Student: The target is elongation factor G from Aquisphaera giovannonii.

Target sequence: MALWTVDREFDQPIRHACLTASGGSYVAVFTLRLAPDLDDAAVRFVNAVEDPEVGHWALHIEEGVRAYVETRAAAGFPVGYLRVTLVEITLHPVDSQPYRFREAAVMAMTQAFEAVGVELS

Starting nanobody, numbered sequentially: EVKLVESGGGLVQPGGSLRLSCAASGSILSLYAVGWYRQTPGKQRDLVADILSDGTIYYGDSVKGRFTISRDNTKNTVYLQMNSLKPEDTAVYYCYGFNALSGSYWGQGTQVTVSS

Predicted structure:
Amino acid sequence: MALWTVDREFDQPIRHACLTASGGSYVAVFTLRLAPDLDDAAVRFVNAVEDPEVGHWALHIEEGVRAYVETRAAAGFPVGYLRVTLVEITLHPVDSQPYRFREAAVMAMTQAFEAVGVELS
Amino acid sequence: EVKLVESGGGLVQPGGSLRLSCAASGSILSLYAVGWYRQTPGKQRDLVADILSDGTIYYGDSVKGRFTISRDNTKNTVYLQMNSLKPEDTAVYYCYGFNALSGSYWGQGTQVTVSS
Repeated sequence: MALWTVDREFDQPIRHACLTASGGSYVAVFTLRLAPDLDDAAVRFVNAVEDPEVGHWALHIEEGVRAYVETRAAAGFPVGYLRVTLVEITLHPVDSQPYRFREAAVMAMTQAFEAVGVELS
Repeated sequence: EVKLVESGGGLVQPGGSLRLSCAASGSILSLYAVGWYRQTPGKQRDLVADILSDGTIYYGDSVKGRFTISRDNTKNTVYLQMNSLKPEDTAVYYCYGFNALSGSYWGQGTQVTVSS
């Protein structure tokens, strides 16, 4: 079964917006860096943001990345040889909630694979 | 498809306790996250507690030390033990799940009212 990865190092920003009672707001803002990792067949997630307050937010983002990978496998387009790095994040003290970061991570992975996804032969 | 059904809400005096249950129609082991959020009118749903797929647990700041989330994988049930309840804990409590195919899943909610 051929695995999919990305054809180059690629930064995928995401700004997930949602309407709130006070109007529109950006509820999840971060950047994922995707790169091929031909030495490791797995999908590896790395948090490169060194702020301790970011720690658990990276785990929520990773959950979304893992869900995307599972969706691809179930659809017959499995992912491997891929490193996904969280390189930037902006937290909003009122609007940031874990579930929104999971949703945004799925969106970011989808957009990245549409742009630079490649099947390895 | 996973459906989530909450139970255990009700009216309780300040300082009291309640235990919420969330029954899932499918295996909760297939979920990347399971947990509880709560909502008051005019506000978004706020984290109460999450269990991630690796077993890591997160609590909202206002409930740490008072609430405990747990799960029973053989019963496909997630629990929220709420102790030392305060009037500001009054809200609709939603069971939450996250999976690969459908994303976020929500129950219909159960009302918790803390009133003297």

Tutor: All structures and binding effects here are computed, not measured in a laboratory.

Student: What does S53R+T56R do in the binder's CDR2? Ser53 hydrogen-bonds to target Glu63, while Thr56 has no steady contact.

Tutor: It is predicted to strengthen binding and becomes the running best. Arg53 forms a salt bridge with target Glu70, and Arg56 with Glu63. Long, positive side chains probably suit this acidic helix face, though neither substitution is tested alone.

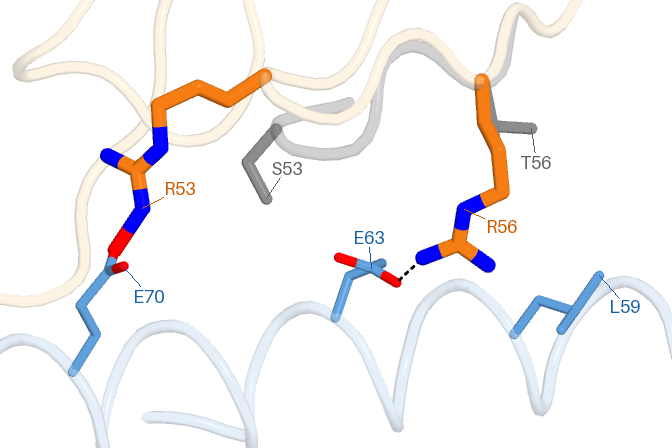
S53R+T56R beside target Leu59, Glu63 and Glu70, with old side chains gray, new ones orange and target residues blue. In every panel, a dashed line is a polar contact in that particular model; a bond that most other predictions lack is treated as absent in the text.

Student: Next is R53G+F98V+S104P. Arg53 pairs with target Glu70. In CDR3, Phe98 packs against target Gly64, Ala67 and Arg102, and Ser104 hydrogen-bonds to target Glu103.

Tutor: Predicted binding is sharply reduced, and no reliable pose emerges. Losing a charge, an aromatic ring and a hydroxyl together could explain it.

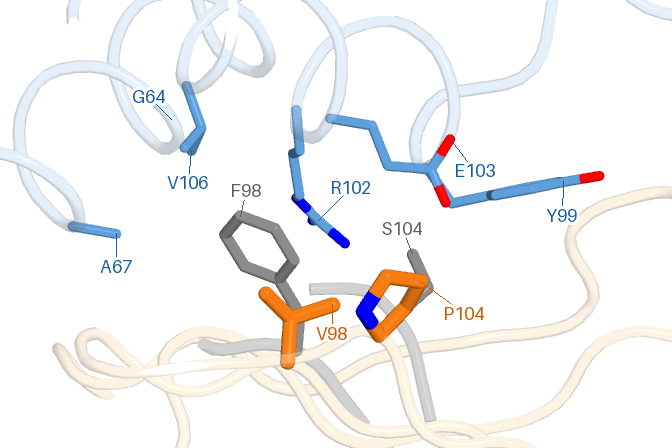
F98V and S104P near target Ala67, Arg102 and Glu103.

Student: And R53G+Y96F+L101D? Besides Arg53, this replaces CDR3's Tyr96, which packs against target Tyr99 and hydrogen-bonds to Arg102, and Leu101, which touches target Thr71.

Tutor: This mutant badly underperforms in silico, with its placement uncertain. Glycine again removes the bridge to Glu70, a plausible cost, but the other substitutions may contribute.

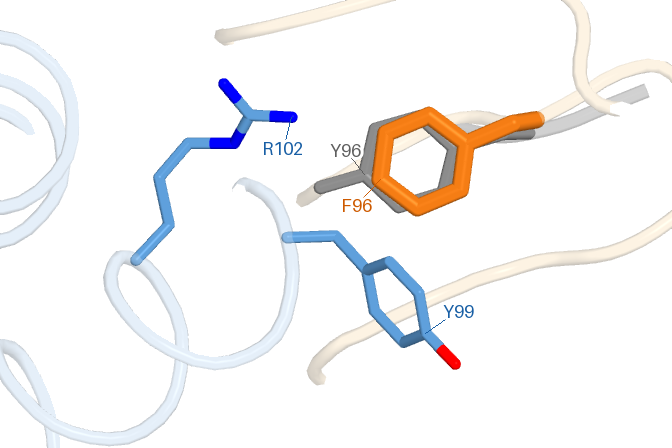
Y96F beside target Tyr99 and Arg102.

Student: R56L+F98L puts leucines in place of the arginine paired with target Glu63 and the ring against Ala67 and Arg102. How does it fare?

Tutor: It is predicted to weaken binding greatly, and no trustworthy complex forms. Leucine cannot pair with a carboxylate, and may fill the ring's space poorly.

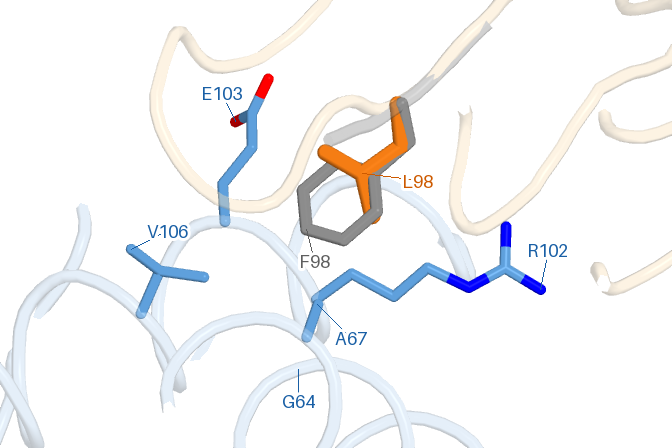
F98L among target Gly64, Ala67 and Arg102.

Student: What about Y58M+Y96I+F98Y? CDR2's Tyr58 rests on target His60, Tyr96 on target Tyr99, and Phe98 on Ala67 and Arg102.

Tutor: Predicted binding is much reduced, with no dependable pose. Two rings disappear and another gains a hydroxyl, so disrupted packing is a reasonable guess.

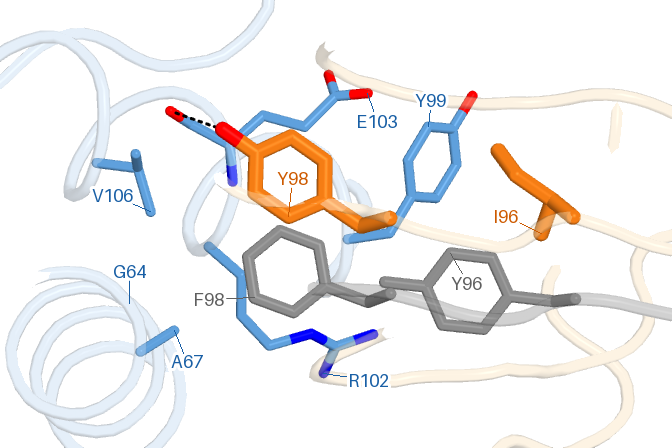
F98Y and Y96I near target Ala67, Tyr99 and Arg102.

Student: Y32F+R53T+R56V changes both bridging arginines and CDR1's Tyr32, which lies along target Glu63, Arg66, Ala67 and Glu70.

Tutor: It underperforms heavily in silico and finds no convincing pose. Threonine and valine are short and uncharged, so probably cannot replace the salt bridges. The worth of Tyr32's hydroxyl stays unresolved.

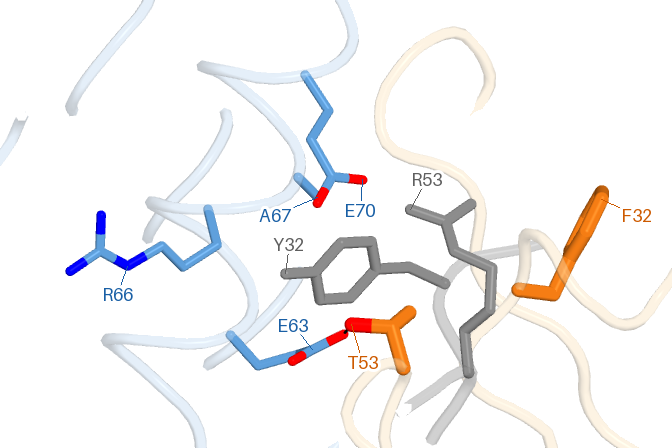
Y32F and R53T beside target Glu63, Arg66, Ala67 and Glu70.

Student: How about L52D+Y58N+Y96T? CDR2's Leu52 packs against target Glu63, and the tyrosines against target His60 and Tyr99.

Tutor: The mutant is predicted to weaken binding severely, and its position is unclear. Aspartate would put negative charge near Glu63, while the smaller replacements for tyrosine offer less packing surface.

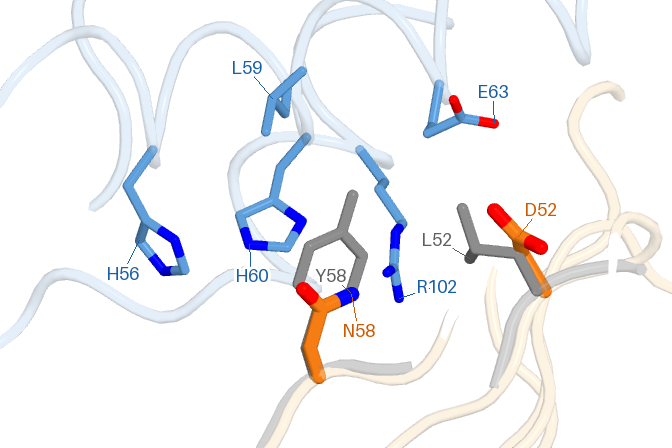
Y58N and L52D near target Leu59, His60 and Glu63.

Student: Consider R56M+A100Y+S104M. Arg56 pairs with target Glu63, CDR3's Ala100 sits against target Ala67 and Val106, and Ser104 bonds to Glu103.

Tutor: Predicted binding is steeply reduced, without a credible pose. The methionines give up polar interactions, and tyrosine may be too large where alanine fits between helices.

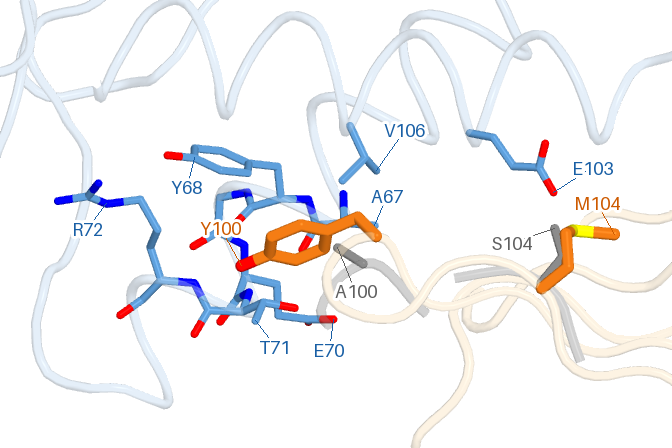
A100Y and S104M near target Ala67, Thr71, Glu103 and Val106.

Student: What of D54S+Y96H+S102D? CDR2's Asp54 lies near the like-charged target Glu63, Tyr96 contacts target Tyr99 and Arg102, and the binder's Ser102 has no steady partner.

Tutor: It outperforms the running best in silico and takes its place. Ser54 and Asp102 make no steady contacts, and His96 keeps the packing on Tyr99 without the bond to Arg102. Binder Tyr32 gains a hydrogen bond to Glu63 and Phe98 packs against Glu103, while binder Gln44 loses its bonds to the target backbone. Relief of repulsion at position 54 is plausible, but not isolated.

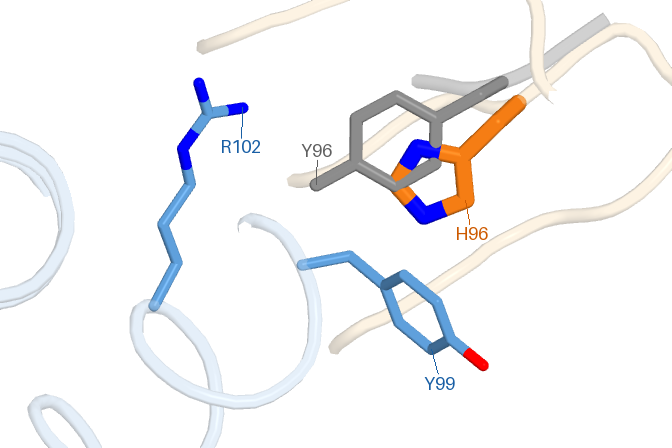
Y96H beside target Tyr99 and Arg102.

Student: From that design, what does R56K+S104W do? The old residues bond to target Glu63 and Glu103, respectively.

Tutor: It is predicted to weaken binding greatly, leaving no reliable pose. Lysine keeps the charge, so tryptophan's bulk is a suspect, although arginine's reach and shape may matter too.

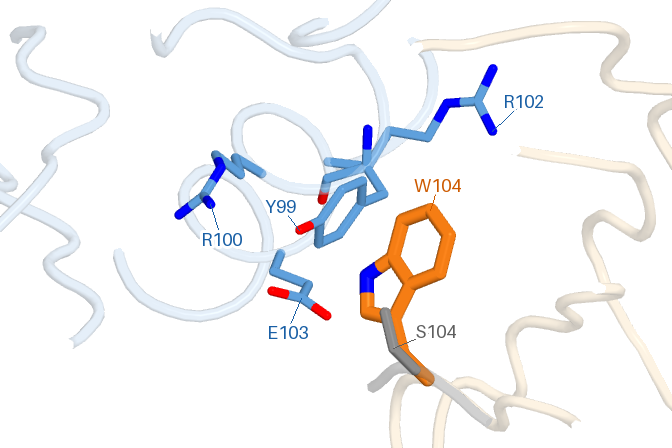
S104W near target Tyr99, Arg100 and Glu103.

Student: And D50E+Y58R? CDR2's Asp50 forms a salt bridge with target Arg102. Tyr58 packs against His60 and Glu63, and now also hydrogen-bonds to Glu63.

Tutor: Predicted binding is greatly reduced. Glu50 still pairs with Arg102 but lies near Glu63, while Arg58 touches His60 and pairs with Glu63 but lies near Arg102. Each thus meets a like charge, which may offset its salt bridge. Binder Tyr32 also loses its bond to Glu63.

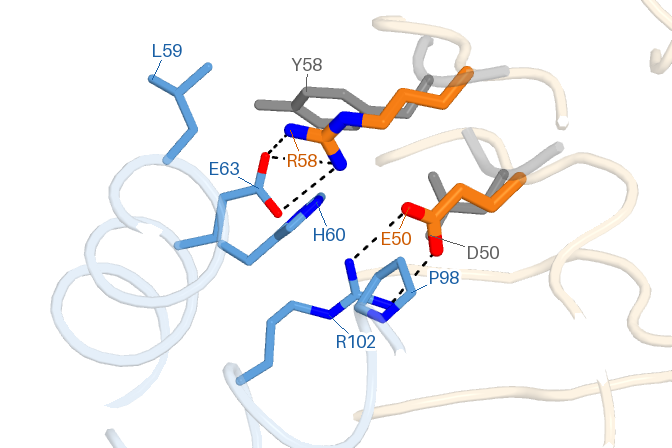
Y58R and D50E near target His60, Glu63 and Arg102.

Student: Y58R+A100N replaces the tyrosine on target His60 and Glu63, and the alanine against Ala67 and Val106. What happens?

Tutor: It underperforms markedly in silico and cannot be placed with confidence. Arg58 may again meet repulsion from target Arg102, and asparagine brings a polar group into a small nonpolar contact.

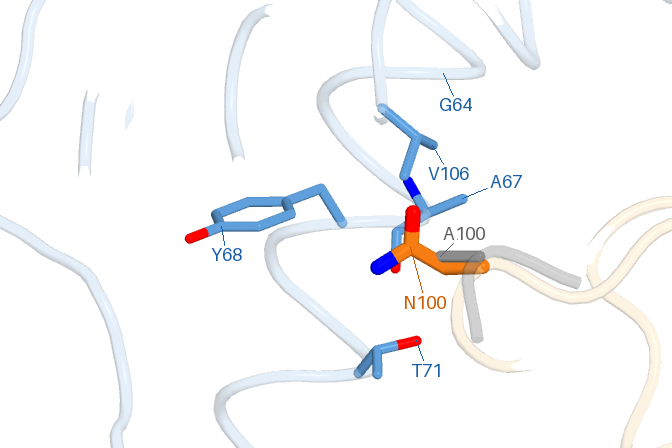
A100N near target Ala67, Thr71 and Val106.

Student: Y58L+A100V+G103A changes those same positions, plus CDR3's Gly103, which only grazes target Glu103.

Tutor: Predicted binding is far lower, and the pose is uncertain. Leucine cannot keep Tyr58's hydrogen bond, and even modest extra bulk might crowd CDR3.

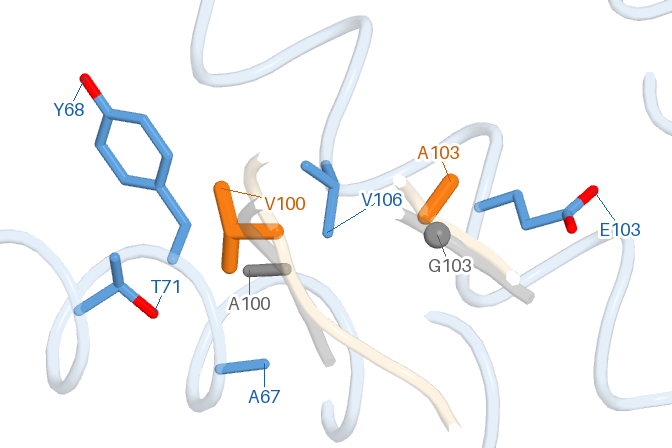
A100V and G103A near target Ala67, Glu103 and Val106.

Student: What about L101G+S104R? Leu101 now just brushes target Thr71, and Ser104 bonds to Glu103.

Tutor: This is predicted to weaken binding substantially, with no dependable pose. Arginine could in principle pair with Glu103, but it may not fit where serine does. Glycine might also loosen the loop.

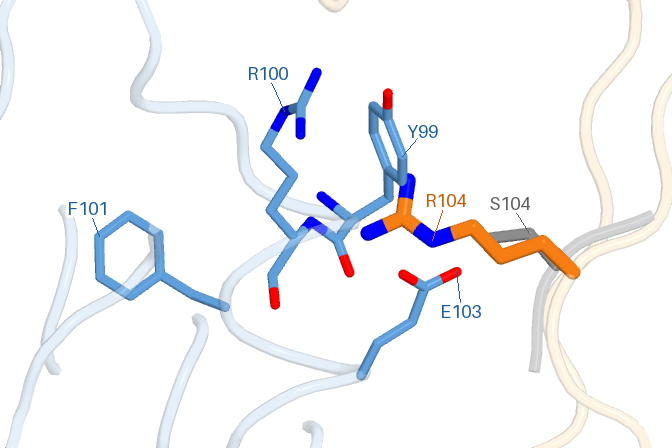
S104R near target Tyr99, Arg100 and Glu103.

Student: And L52K+G103Y? Leu52 packs against target Glu63, while Gly103 hardly reaches target Glu103.

Tutor: The mutant underperforms in silico. Lys52 adds a salt bridge to Glu63, and Tyr103 packs against target Glu103, Val106 and Met107. However, binder framework residues Asp46 and Leu47 lose their hydrogen bonds to target Gln97, so the gains may come at the expense of fit elsewhere.

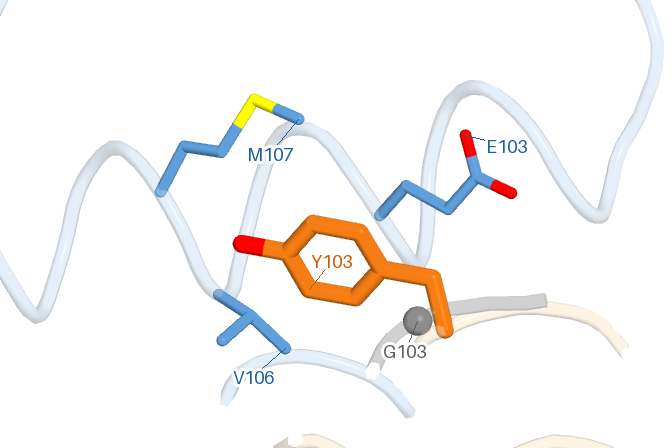
G103Y against target Glu103, Val106 and Met107.

Student: How does A33I+D50T+L52F fare? CDR1's Ala33 lightly touches target Arg102, Asp50 pairs with that arginine, and Leu52 lies against Glu63.

Tutor: Predicted binding is drastically reduced, and no convincing complex appears. Threonine forfeits the salt bridge, and the larger neighbors may crowd the site.

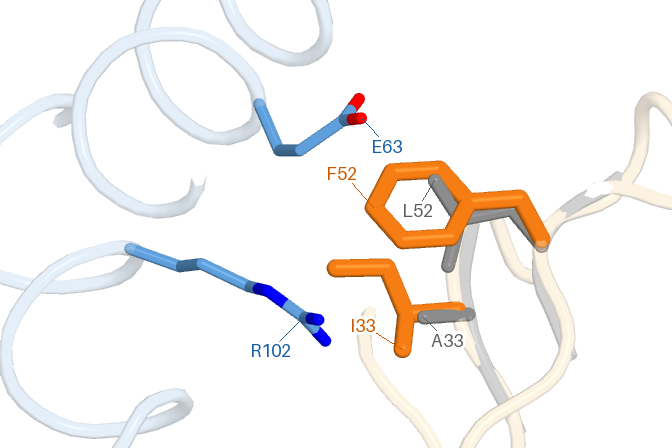
L52F and A33I near target Glu63 and Arg102.

Student: Take L52M+Y58N+F98S. Leu52 contacts target Glu63, Tyr58 contacts His60 and Glu63, and Phe98 contacts Ala67, Arg102 and Glu103.

Tutor: It is predicted to weaken binding. Met52 packs against Glu63 and Arg102, but Asn58 only skims the surface and Ser98 has no steady contact. Binder Tyr32 also loses Glu63 and Arg66. The missing aromatic packing probably outweighs the gains, although a pose survives without those rings.

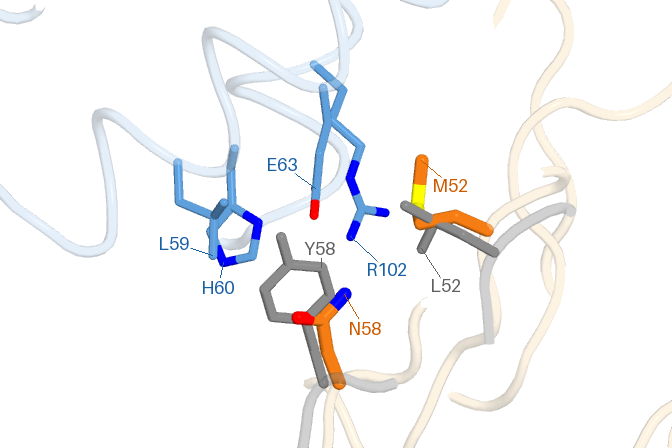
Y58N and L52M near target Leu59, His60, Glu63 and Arg102.

Student: What does A33W+L101H do? Ala33 and Leu101 make only glancing contact with target Arg102 and Thr71, respectively.

Tutor: It underperforms by a wide margin in silico. Trp33 packs against target Ala67, Arg102, Glu103 and Val106, and His101 grazes Glu114. The pose shifts, taking binder Tyr32 from Glu63 and Arg66 toward Thr71 and Val106. Tryptophan likely makes room by displacing the binder.

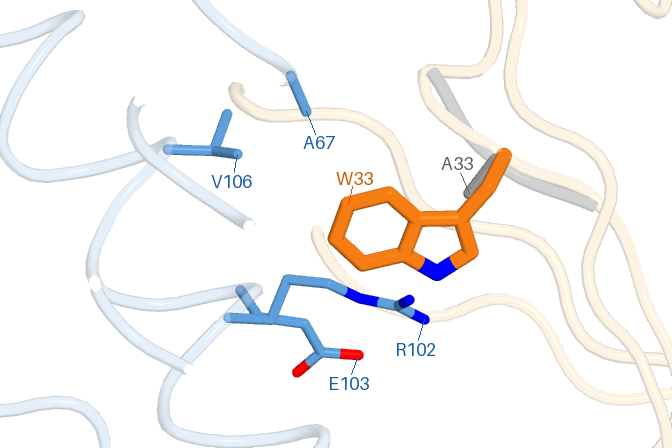
A33W among target Ala67, Arg102, Glu103 and Val106.

Student: And H96Y+N99S+L101D? His96 packs against target Tyr99, the binder's Asn99 has no steady partner, and Leu101 brushes target Thr71.

Tutor: Predicted binding is strongly reduced, with no reliable pose. The contacts don't explain this, since earlier designs accommodate Tyr96 and the other positions contribute little directly. A change in CDR3's shape or charge is possible.

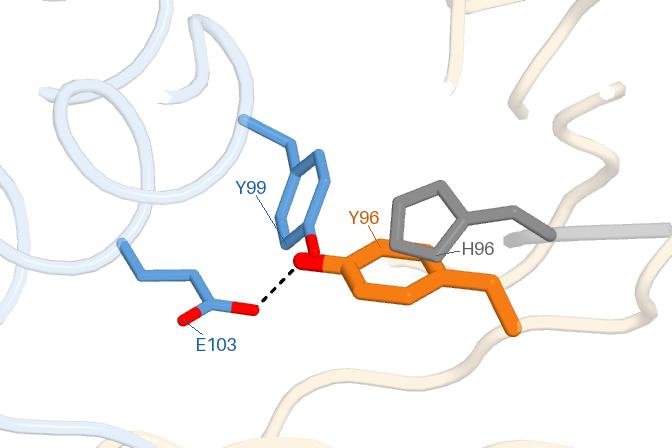
H96Y near target Tyr99 and Glu103.

Student: Which design is best overall?

Tutor: The one carrying S53R+T56R and D54S+Y96H+S102D. Its predicted binding is much improved over the start, though the modelled interface is only moderately confident.

Final sequence: EVKLVESGGGLVQPGGSLRLSCAASGSILSLYAVGWYRQTPGKQRDLVADILRSGRIYYGDSVKGRFTISRDNTKNTVYLQMNSLKPEDTAVYYCHGFNALDGSYWGQGTQVTVSS

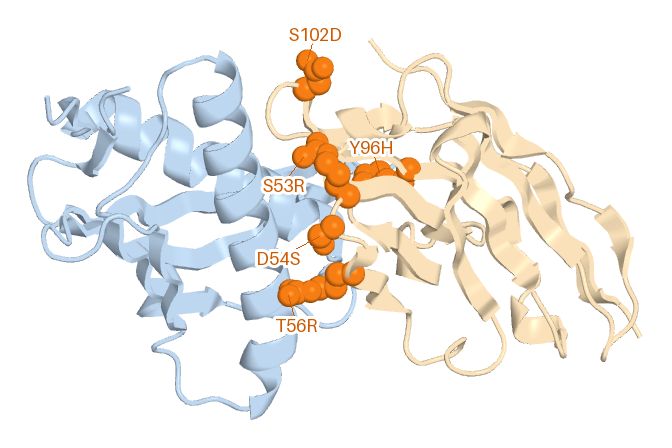
The final complex, with the target pale blue, the binder pale orange and side chains that differ from the start as orange spheres.

Student: So what does this target want from a binder?

Tutor: The predictions favor well-placed charges: binder Arg53 and Arg56 facing target Glu70 and Glu63, a neutral residue at 54, and Asp50 facing target Arg102. They favor rings for packing, with binder Tyr32 along the acidic helix, Tyr58 on His60 and Glu63, Phe98 against Ala67 and Arg102, and His96 on target Tyr99. The binder's framework supports these, with Tyr37 and Trp106 on Tyr99, and Asp46 and Leu47 bonding to Gln97.

They also favor keeping binder positions 33, 100, 103 and 104 small, with serine at 104 bonding to target Glu103. Avoid bulk that displaces existing contacts, and charges that meet a like charge where target Glu63 and Arg102 lie close together. Since every mutant combines substitutions, these preferences are inferences about each position.